The target is the plasmid replication, integration and excision activator from Actinomycetes; the chain modelled may be only one domain of it. The binder is an antibody Fv, with a heavy variable domain (VH) and a light variable domain (VL). Both sequences are given here, and residues are numbered sequentially along each chain.

Target sequence: MAIQGPIPVTYAMVFPHGCYVVGEVEPVKDFDASAGGRFVQARDKQTGELVWQVAVMDGDPTLKPAQKTVAVKILAPVQPVPPQPMPGLPFTPVEFDGVSITPYVNAAGRLAYSIKVREMHAPRQNAQPVQTASSKASAGRDAA

Starting design: VH: EVQLVQSGAEVKKPGASVKVSCKASGYYIRMFVHYWVRQAPGQGLEWIGEIYPEEGKQNFNEKFKSRATLTVDTSTSTAYLELSSLRSEDTAVYYCARDSEDPYWGQGTLVTVSS VL: DIQMTQSPSSLSASVGDRVTITCKASQNIDGELAWFQQKPGKAPKGLIYSASSLESGVPSRFSGSGSGTDFTLTISSLQPEDFATYYCQQQYDKQPTFGQGTKVEIK

The two are predicted to dock like this:
């Protein structure tokens, strides 16, 4: 049985290794309402809010290069602004609130998931999946 | 920077197929609509079709609908146009473009169909 | 589908001249019209979208006007780099169509 419609999940269930913004926030084009070059921004069917999207790079080091980048849709009345980059980092780490997923069959005929979120913000300390000093010390032998 | 680089020129016989590639860099190809336009020698521009990569939905000029296929391979960041049952009238330069307020175009691919 | 007819098909003008190109749609397309410039051997370049809005980086000597079925591209003071072929395109429906083009030659 395929689950239909949005499934509420936690950020950590989708991005257990965190993620990074790798592009700009763009409006999503409505396929049915748009014509030729005429751009009509999509709205979420459930909330009626404008749909935005941003590419993020998954922080999971085991992913192949083709799997690392994924689009995240943001439901918001105005264009979301990514958090400011941390000094010395080439990418901007982000977290999301109000995460849900929707399964669908992609153009290649394979199961895929659309990721929708309500907010985008800078990482919180306890939401960082990267090794902490405590987890590194105790987990340093189990990673072998 | 956004860049679209197309495959090189091709020479085909009538009845054959051609597949033109359009490699995107500087953006995530899955987030944008891509379209194709062609131009026969000494002639005007002709819109062929477009693809919405996330949903896989396509719109075509009816003239090409039975012979054209648009695909996007996100793993290689490449869009493709395949045109089958080629005729001499299909000789043209084929362009890919990313749909946006300020559209970006590939450099064009000459396809020559001659017996 | 919606047919676009440009006029004239070609013209010759001197540097500094005001050039006007018209585009007529076979039906109402509101303001959903774009203008493109194409130089020999190059891909087309967007100039104007939504009938009158300039694309980024397009010189202010270019302007567009019109709505409904009748549209105009104007070059207020023709420059040597403006010799090219100009195309209109309706973007009203899911079958966008180009006009046949207008070749602008410098005398």
């Amino acid at each position: 049985m395929a689950i239909q419609g949005p499934i509420p999940v936690t950020y950590a269930m989708v991005f257990p290794h965190g993620c990074y913004v790798v592009g700009e926030v763009e409006p999503v084009k409505d396929f049915d309402a748009s014509a030729g070059g005429r751009f009509v921004q999509a709205r979420d069917k459930q909330t009626g809010e404008l749909v935005w999207q941003v590419a993020v790079m998954d922080g999971d080091p085991t992913l192949k290069p083709a799997q690392k980048t994924v689009a995240v849709k943001i439901l918001a009345p105005v264009q979301p602004v990514p958090p400011q980059p941390m000094p010395g980092l080439p990418f901007t780490p982000v977290e999301f609130d109000g995460v849900s997923i929707t399964p669908y069959v992609n153009a290649a005929g394979r199961l895929a998931y659309s990721i929708k979120v309500r907010e985008m913000h800078a990482p919180r300390q306890n939401a960082q999946p990267v090794q902490t000093a405590s987890s590194k010390a105790s987990a340093g032998r189990d990673a072998a | 920077e956004v860049q679209l680089v197309q495959s090189g020129a091709e020479v085909k016989k009538p009845g054959a197929s051609v597949k033109v590639s359009c490699k995107a860099s500087g953006y995530y190809i899955r987030m944008f609509v891509h379209y194709w336009v062609r131009q026969a020698p000494g002639q005007g521009l002709e819109w062929i079709g477009e693809i919405y990569p996330e949903e896989g939905k396509q719109n075509f000029n009816e003239k090409f609908k039975s012979r054209a296929t648009l695909t996007v391979d996100t793993s290689t960041s490449t869009a493709y146009l395949e045109l089958s049952s080629l005729r001499s009238e299909d000789t043209a330069v084929y362009y890919c473009a990313r749909d946006s307020e300020d559209p970006y175009w590939g450099q064009g691919t000459l396809v020559t169909v001659s017996s | 589908d919606i047919q676009m007819t440009q006029s004239p098909s070609s013209l010759s003008a001197s540097v500094g001249d005001r050039v006007t190109i018209t585009c007529k749609a076979s039906q109402n397309i509101d303001g959903e019209l774009a203008w493109f410039q194409q130089k020999p051997g190059k891909a087309p370049k967007g100039l104007i979208y939504s009938a009158s809005s300039l694309e980024s980086g397009v010189p202010s000597r270019f302007s567009g006007s019109g709505s409904g079925t009748d549209f105009t591209l104007t070059i207020s003071s023709l420059q040597p780099e403006d010799f090219a072929t100009y195309y209109c395109q309706q973007q009203y429906d899911k079958q966008p169509t180009f006009g046949q083009g207008t070749k602008v030659e410098i005398k």

The site combined several kinds of surface. Target strand residues Val54, Ala55, Thr69, Val70 and Ala71 formed a mostly nonpolar patch, with Lys73 and Tyr104 near it. Glu26, Lys29 and Phe31 lay in the middle, and a small, flexible stretch from Ser34 to Gly37 led to Arg38. In the starting design, VH covered the strands and the middle, with Tyr28 and Met31 on the patch, Tyr52 on Phe31, and Glu54 and Asp99 paired with Lys73 and Lys29. VL sat over the glycine stretch and Arg38.

Nothing here was measured: the structures are models, and each verdict on binding is a computed judgement of how good the modelled interface looked. Each round applied its replacements to the incumbent, the best design up to then.

## Round 1: VH Y52H and VL Y92R

If VH Y52H and VL Y92R were tested together, the variant should come out behind the incumbent, by the model's estimate. The starting design stayed in place. VH Tyr52 had packed on target Lys29 and Phe31; His52 kept only Phe31. VL Tyr92 had made a backbone hydrogen bond to target Arg38, and Arg92 instead put a like charge close to it. Repulsion between the two arginines may have contributed, though the round cannot separate it from the change at VH 52.

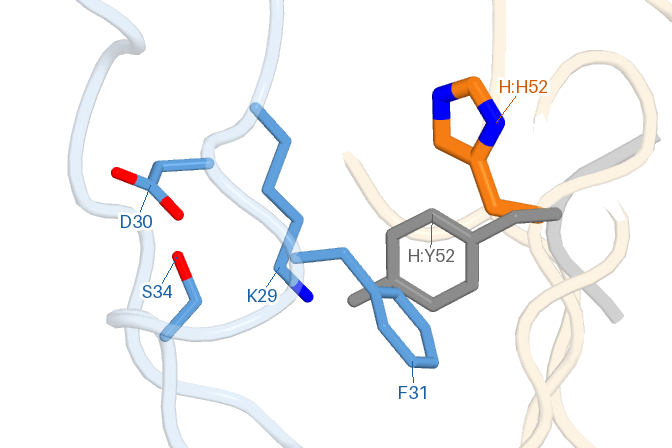
VH Y52H near target Lys29, Asp30, Phe31 and Ser34, with the old side chain in gray, the new one in orange and the target's residues in blue. Each close-up shows one of several predicted models, with close polar atoms joined by dashes; only those that persist from model to model count as bonds in the text.

## Round 2: VH V33A, VH P53Y and VL P96G

With VH V33A, VH P53Y and VL P96G applied, contact with the target was predicted to strengthen, and all three replacements were carried forward in a new incumbent. VH Val33 had packed on target Lys29, while Ala33 packed on Phe31. VH Pro53 had no steady contact, but Tyr53 packed on target Ala107. VL Pro96 had rested on target Gly36, and Gly96 hardly reached it. Elsewhere, VH Tyr35 and Trp47 gained packing on the glycine stretch, while VH Glu54 lost its salt bridge with target Lys73. The new tyrosine contact probably helped, but the three replacements were never separated.

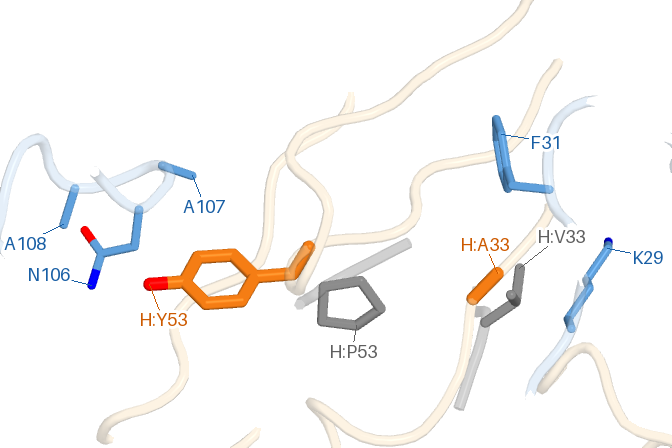
VH V33A and P53Y near target Lys29, Phe31, Asn106, Ala107 and Ala108.

## Round 3: VH F32R, VH Y52W and VH D99E

The modelled affinity conferred by VH F32R, Y52W and D99E together trailed that of the incumbent by a wide margin, so none was kept. On paper the new contacts looked good. VH Phe32 had packed on target Glu26, and Arg32 formed a salt bridge with it. Trp52 touched target Val28 and Lys29 as well as Phe31, and Glu99 preserved the salt bridge of Asp99 with Lys29. Yet VH Tyr28 lost its hydrogen bond to the backbone of target Thr69 and its packing on Val70 and Ala71. That loss on the strand patch may be part of the reason; the contacts at the replaced positions do not explain the result.

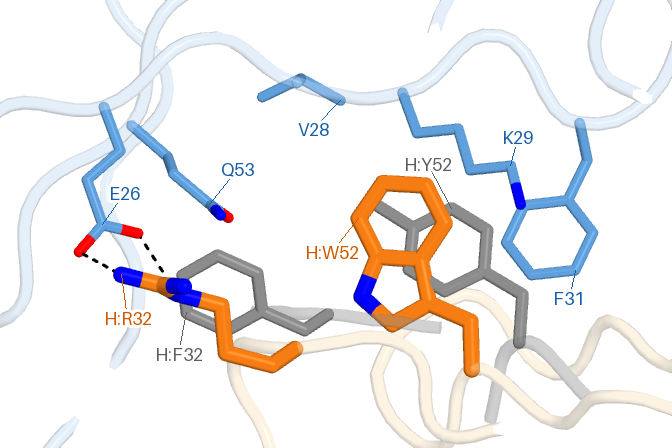
VH Y52W and F32R near target Glu26, Val28, Lys29, Phe31 and Gln53.

## Round 4: VH Y53W and VH E54S

The variant with VH Y53W and E54S showed much reduced binding to the target in the model, and the incumbent stood. VH Tyr53 had packed on target Ala107, which Trp53 scarcely met, so a larger aromatic ring was no automatic substitute. VH Glu54 had made a hydrogen bond to target Tyr104; Ser54 made no steady contact. Losing that polar partner is a plausible cause, but the two positions changed together.

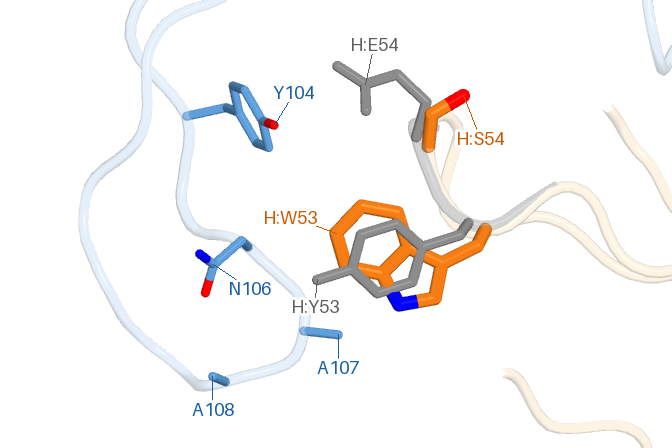
VH Y53W and E54S near target Tyr104, Asn106, Ala107 and Ala108.

## Round 5: VH Y35N, VH Y53I and VH E101G

If you made VH Y35N, Y53I and E101G in this binder, binding to the target would be expected to go down sharply. The incumbent was unchanged. In it, VH Tyr35 packed on target Gly37, Tyr53 on Ala107, and Glu101 on Pro27 and Phe39. The model could not place the variant reliably, so its new contacts cannot be read. Each replacement removed a side chain that had been in contact, and glycine left none at all at 101; that shared loss may explain the drop, without showing which position mattered most.

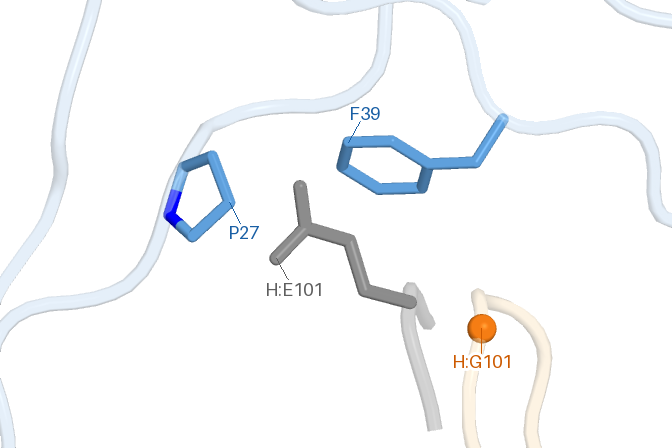
VH E101G near target Pro27 and Phe39.

## Round 6: VH A33D, VH I51T and VL Y92D

Versus the incumbent, the variant with VH A33D, I51T and VL Y92D was probably much the weaker binder, according to the prediction, and it was set aside. VH Ala33 had packed on target Phe31; Asp33 turned to target Lys29 and formed a salt bridge. VH Ile51 and VL Tyr92 had made only marginal contacts, and their replacements made no more. Meanwhile VH Tyr35 and Trp47 lost their packing on target Gly36 and Gly37. A charged side chain may have suited the space beside Phe31 poorly, so that one new salt bridge did not pay for the rest.

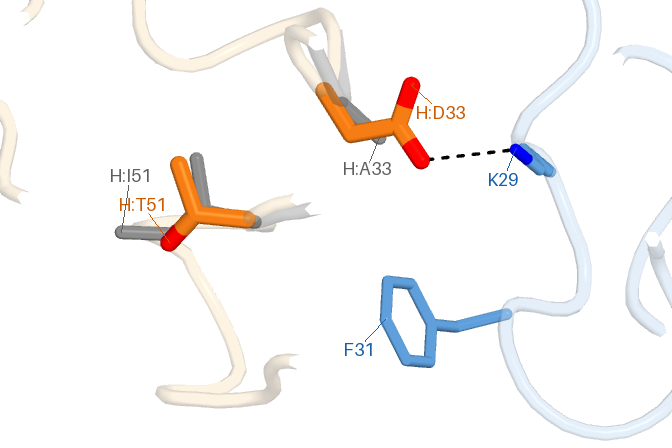
VH A33D and I51T near target Lys29 and Phe31.

## Round 7: VH Y28F and VH D99G

If VH Y28F and D99G were tested together, the variant should come out ahead of the incumbent, on the model's reading. Both were carried forward. VH Tyr28 had packed on target Ala55, Thr69, Val70 and Ala71, with a hydrogen bond to the backbone of Thr69. Phe28 gave up that bond but still packed on Thr69, Val70 and Ala71. VH Asp99 lost its salt bridge with target Lys29, and Gly99 made a backbone hydrogen bond to the same residue. A fully nonpolar ring may suit this mostly nonpolar patch, though the share due to D99G is unknown.

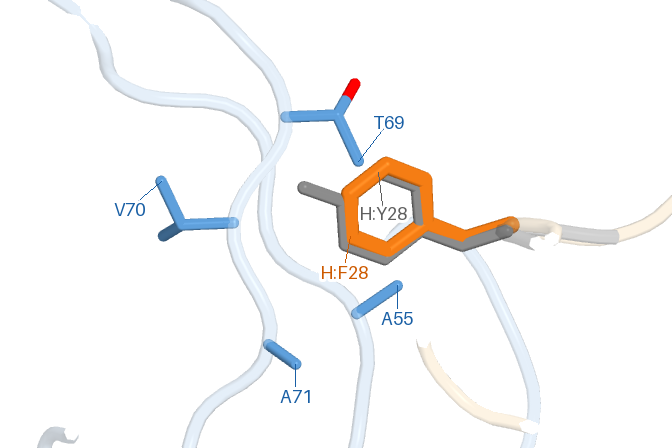
VH Y28F near target Ala55, Thr69, Val70 and Ala71.

## Round 8: VH F28G and VH R98N

With VH F28G and R98N applied, contact with the target was predicted to weaken, and the incumbent kept its place. VH Phe28 had packed on target Thr69, Val70 and Ala71; Gly28 had no steady contact. VH Arg98 had only grazed target Glu26, and Asn98 did not reach the target steadily. The backbone hydrogen bond from VH Gly99 to target Lys29 also disappeared. The likeliest reason is the missing ring at 28, since glycine has no side chain to cover the patch.

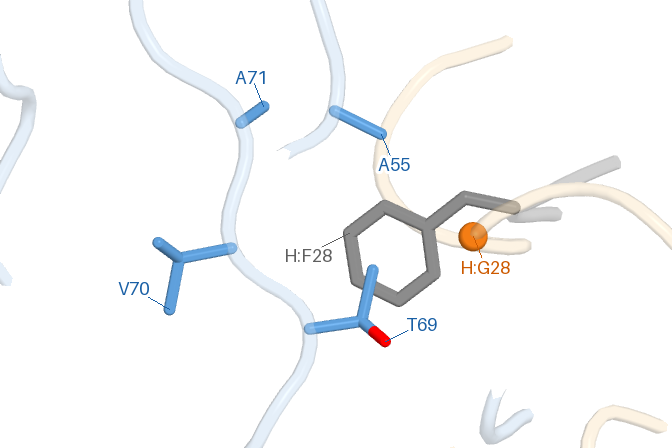
VH F28G near target Ala55, Thr69, Val70 and Ala71.

## Round 9: VH R30W and VH K57W

The predicted affinity conferred by VH R30W and K57W trailed that of the incumbent by a large margin, and neither was kept. VH Arg30 had scarcely met target Tyr104, while Trp30 packed on target Gln4. VH Lys57 had packed on target Phe31 and Asp32 and formed a salt bridge with Asp32; Trp57 packed on Gln53 instead. The whole binder was modelled in a different pose, so this was more than a local exchange. Loss of the positive charge facing Asp32 may have helped to unsettle the original arrangement.

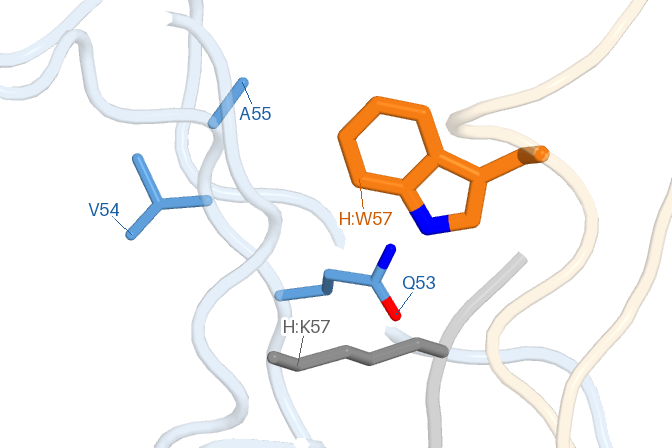
VH K57W near target Gln53, Val54 and Ala55, with the old binder laid onto the new pose.

## Round 10: VH K57A and VH E101F

The variant with VH K57A and E101F showed much reduced binding to the target in the computation, so the incumbent remained. Ala57 could not supply the charge that Lys57 had offered target Asp32, nor the length of its side chain. VH Glu101 had packed on target Pro27 and Phe39. No dependable placement emerged for either new residue, so it is unclear what Phe101 did. Loss of the salt bridge is a reasonable suspect, but not an isolated one.

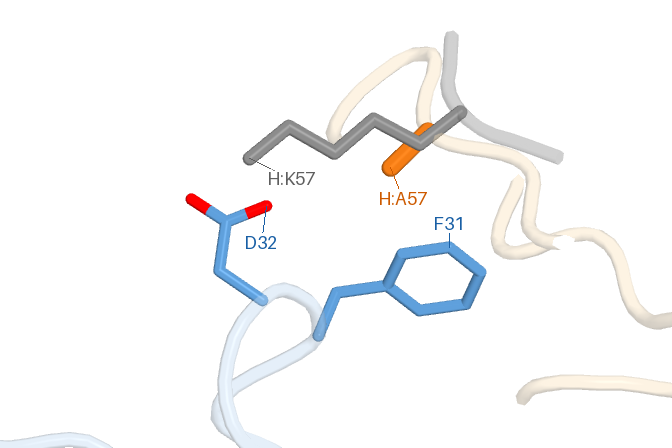
VH K57A near target Phe31 and Asp32.

## Round 11: VH E50Y and VH Q58I

If you made VH E50Y and Q58I in this binder, binding to the target would be predicted to go down, and by a lot. The incumbent was retained. VH Glu50 had formed a salt bridge with target Lys29 and packed on Phe31, while Gln58 had only brushed Phe31. The model gave no trustworthy position for either replacement. Tyrosine cannot supply glutamate's negative charge to Lys29, which probably mattered, although Q58I was present too.

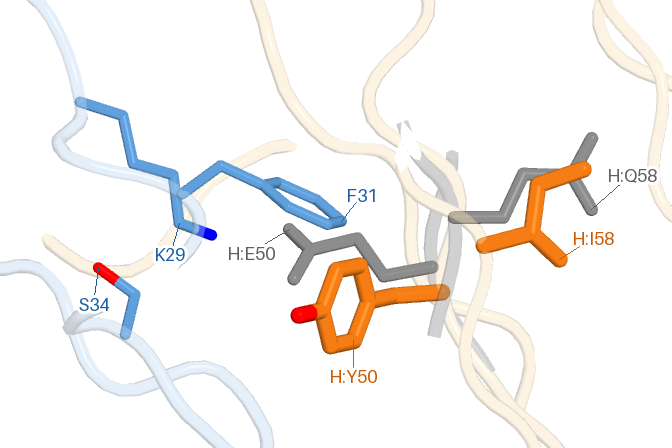
VH E50Y and Q58I near target Lys29, Phe31 and Ser34, with the variant laid onto the earlier design's pose.

## Round 12: VH Y52D and VH R98S

Versus the incumbent, the variant with VH Y52D and R98S was probably the weaker binder, as modelled, and it was not adopted. Asp52 still packed on target Phe31, as Tyr52 had. Ser98 lost the marginal contact of Arg98 with target Glu26. VH Met31 gained Glu26 but lost Ala71, and the backbone hydrogen bond from VH Gly99 to target Lys29 vanished, as it had in round 8. Arg98 was replaced both times, so it may help to support its neighbor, but the contacts leave this open.

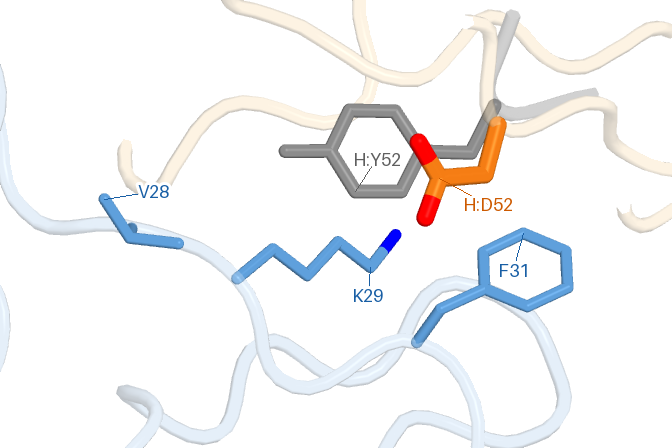
VH Y52D near target Val28, Lys29 and Phe31.

## Round 13: VH F32K and VH Y52H

If VH F32K and Y52H were tested together, the variant should come out far behind the incumbent, by the model's estimate. Neither was carried forward. Lys32 formed a salt bridge with target Glu26, where Phe32 had packed, and His52 still packed on Phe31. VH Glu55 even gained a salt bridge with target Lys73. Against that, VH Ala33 lost Phe31 and Trp47 lost Gly37. As with Arg32 in round 3, opposite charges at Glu26 did not rescue the design; perhaps the aromatic ring contributed something the salt bridge could not replace.

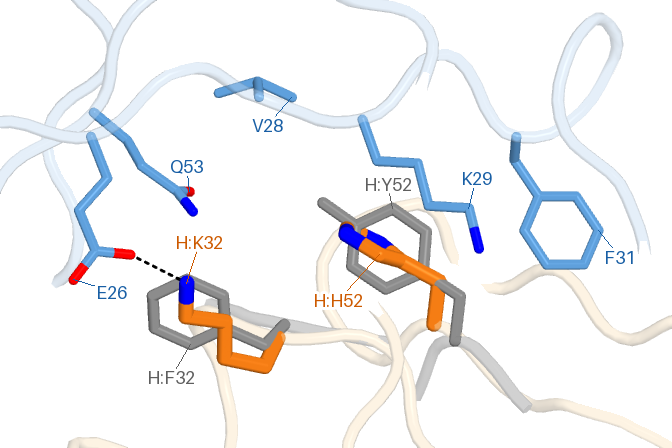
VH Y52H and F32K near target Glu26, Val28, Lys29, Phe31 and Gln53.

## Round 14: VH F28Y, VH E54F and VH K57R

With VH F28Y, E54F and K57R applied, contact with the target was predicted to weaken greatly, and the incumbent was kept. F28Y restored the starting residue on the strand patch. E54F removed the side chain that had hydrogen-bonded to target Tyr104, and K57R kept the positive charge that had faced Asp32. None of the new side chains was placed with confidence. Phenylalanine's inability to replace glutamate's polar contact may be one cause; the result does not show that arginine is unsuitable at 57.

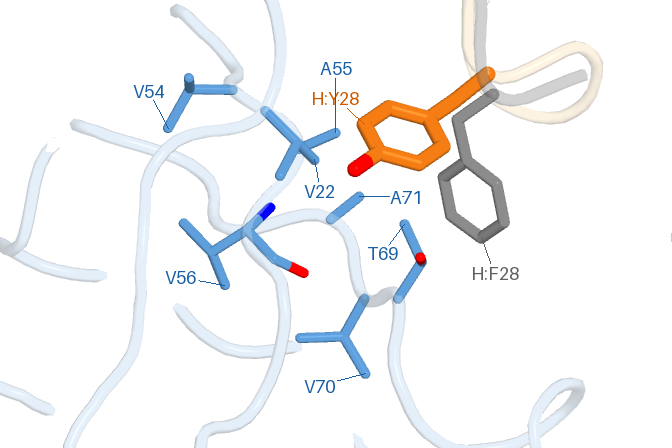
VH F28Y near target Val22, Val54, Ala55, Val56, Thr69, Val70 and Ala71, with the variant laid onto the earlier design's pose.

## Round 15: VH R30F and VL E55Y

The modelled affinity conferred by VH R30F and VL E55Y exceeded that of the incumbent, and both replacements were carried forward. VH Arg30 had scarcely met target Tyr104, whereas Phe30 packed on Thr69, Val70 and Ala71. VH Phe28 moved from Val70 to Val22, and VH Glu54 exchanged its hydrogen bond to Tyr104 for a salt bridge with Lys73. VL position 55 had no steady contact before or after. The likely gain was a nonpolar ring on a mostly nonpolar patch. Trp30 had not tested that idea fairly in round 9, where the pose changed.

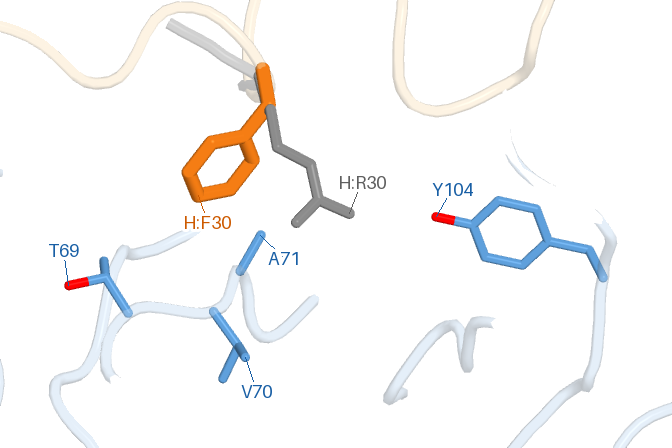
VH R30F near target Thr69, Val70, Ala71 and Tyr104.

## Round 16: VH Y52L and VH Y53M

The variant with VH Y52L and Y53M showed much reduced binding to the target in the model, and the incumbent stood. Leu52 still packed on target Phe31, as Tyr52 had, but Met53 lost the contact of Tyr53 with Ala107. That loss may have contributed, though it seems small beside the size of the predicted drop.

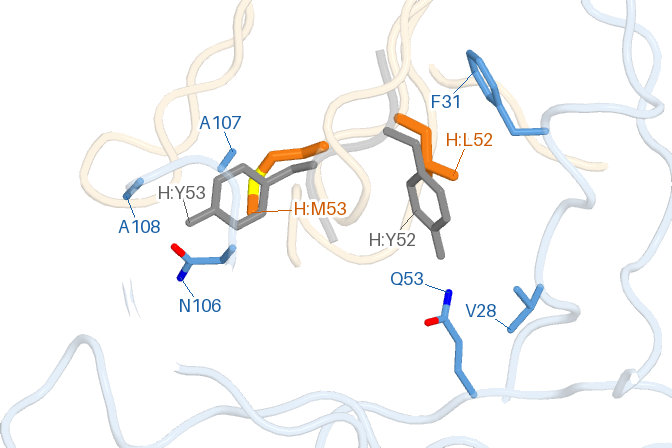
VH Y53M and Y52L near target Val28, Phe31, Gln53, Asn106, Ala107 and Ala108.

## The final design

The best design was the incumbent from round 15. It carried VH Y28F, R30F, V33A, P53Y and D99G, with VL E55Y and P96G, and was predicted to bind far better than the starting design.

Final design: VH: EVQLVQSGAEVKKPGASVKVSCKASGYFIFMFAHYWVRQAPGQGLEWIGEIYYEEGKQNFNEKFKSRATLTVDTSTSTAYLELSSLRSEDTAVYYCARGSEDPYWGQGTLVTVSS VL: DIQMTQSPSSLSASVGDRVTITCKASQNIDGELAWFQQKPGKAPKGLIYSASSLYSGVPSRFSGSGSGTDFTLTISSLQPEDFATYYCQQQYDKQGTFGQGTKVEIK

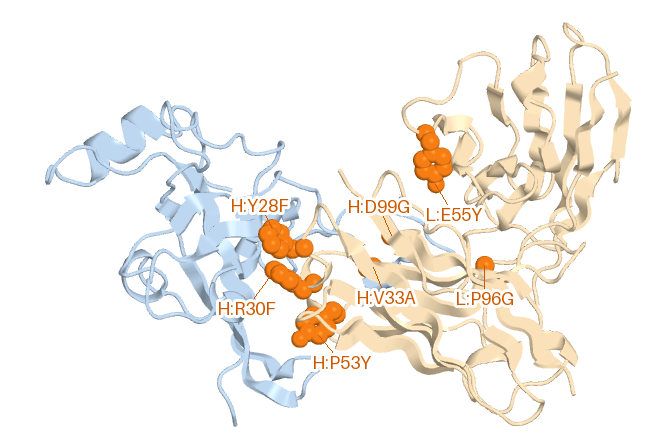
The whole final complex, with the target in pale blue, the binder in pale orange and the side chains that differ from the start as orange spheres.

## What this target wants from a binder

The predictions favor nonpolar aromatic side chains over the strand patch. Phe28 and Phe30 of VH covered target Thr69 and its neighbors, with Met31 beside them. Glycine at 28 was predicted to be worse, alongside a change at 98.

In the middle of the site, they favor keeping VH Phe32 by target Glu26, since both basic replacements came in rounds that fell far behind despite new salt bridges. A small alanine at VH 33 is favored beside Phe31, and aspartate there is best avoided. Tyrosine is the safest choice at VH 52 and 53: every replacement tried at either, once Tyr53 was in place, belonged to a losing round, though always with other changes.

Charge appears to matter at a few matched points. VH Glu50 faced target Lys29, Glu54 faced Lys73, and Lys57 faced Asp32; designs that lost any of these side chains fared far worse in the model. VH Glu101 also looks worth keeping, for its packing on Phe39. By contrast, the salt bridge of VH Asp99 proved dispensable in the model when D99G came with Y28F.

Over the glycine stretch, VH Tyr35 and Trp47 supplied packing, while VL Gln89 and Gln91 made hydrogen bonds to the backbone of target Gly36. VL Glu32 paired with Arg38, so adding positive charge nearby is a poor bet. Most of these lessons come from replacements made together, and they are best treated as leads for single changes. A new contact, even a salt bridge, was no guarantee of a better predicted binder.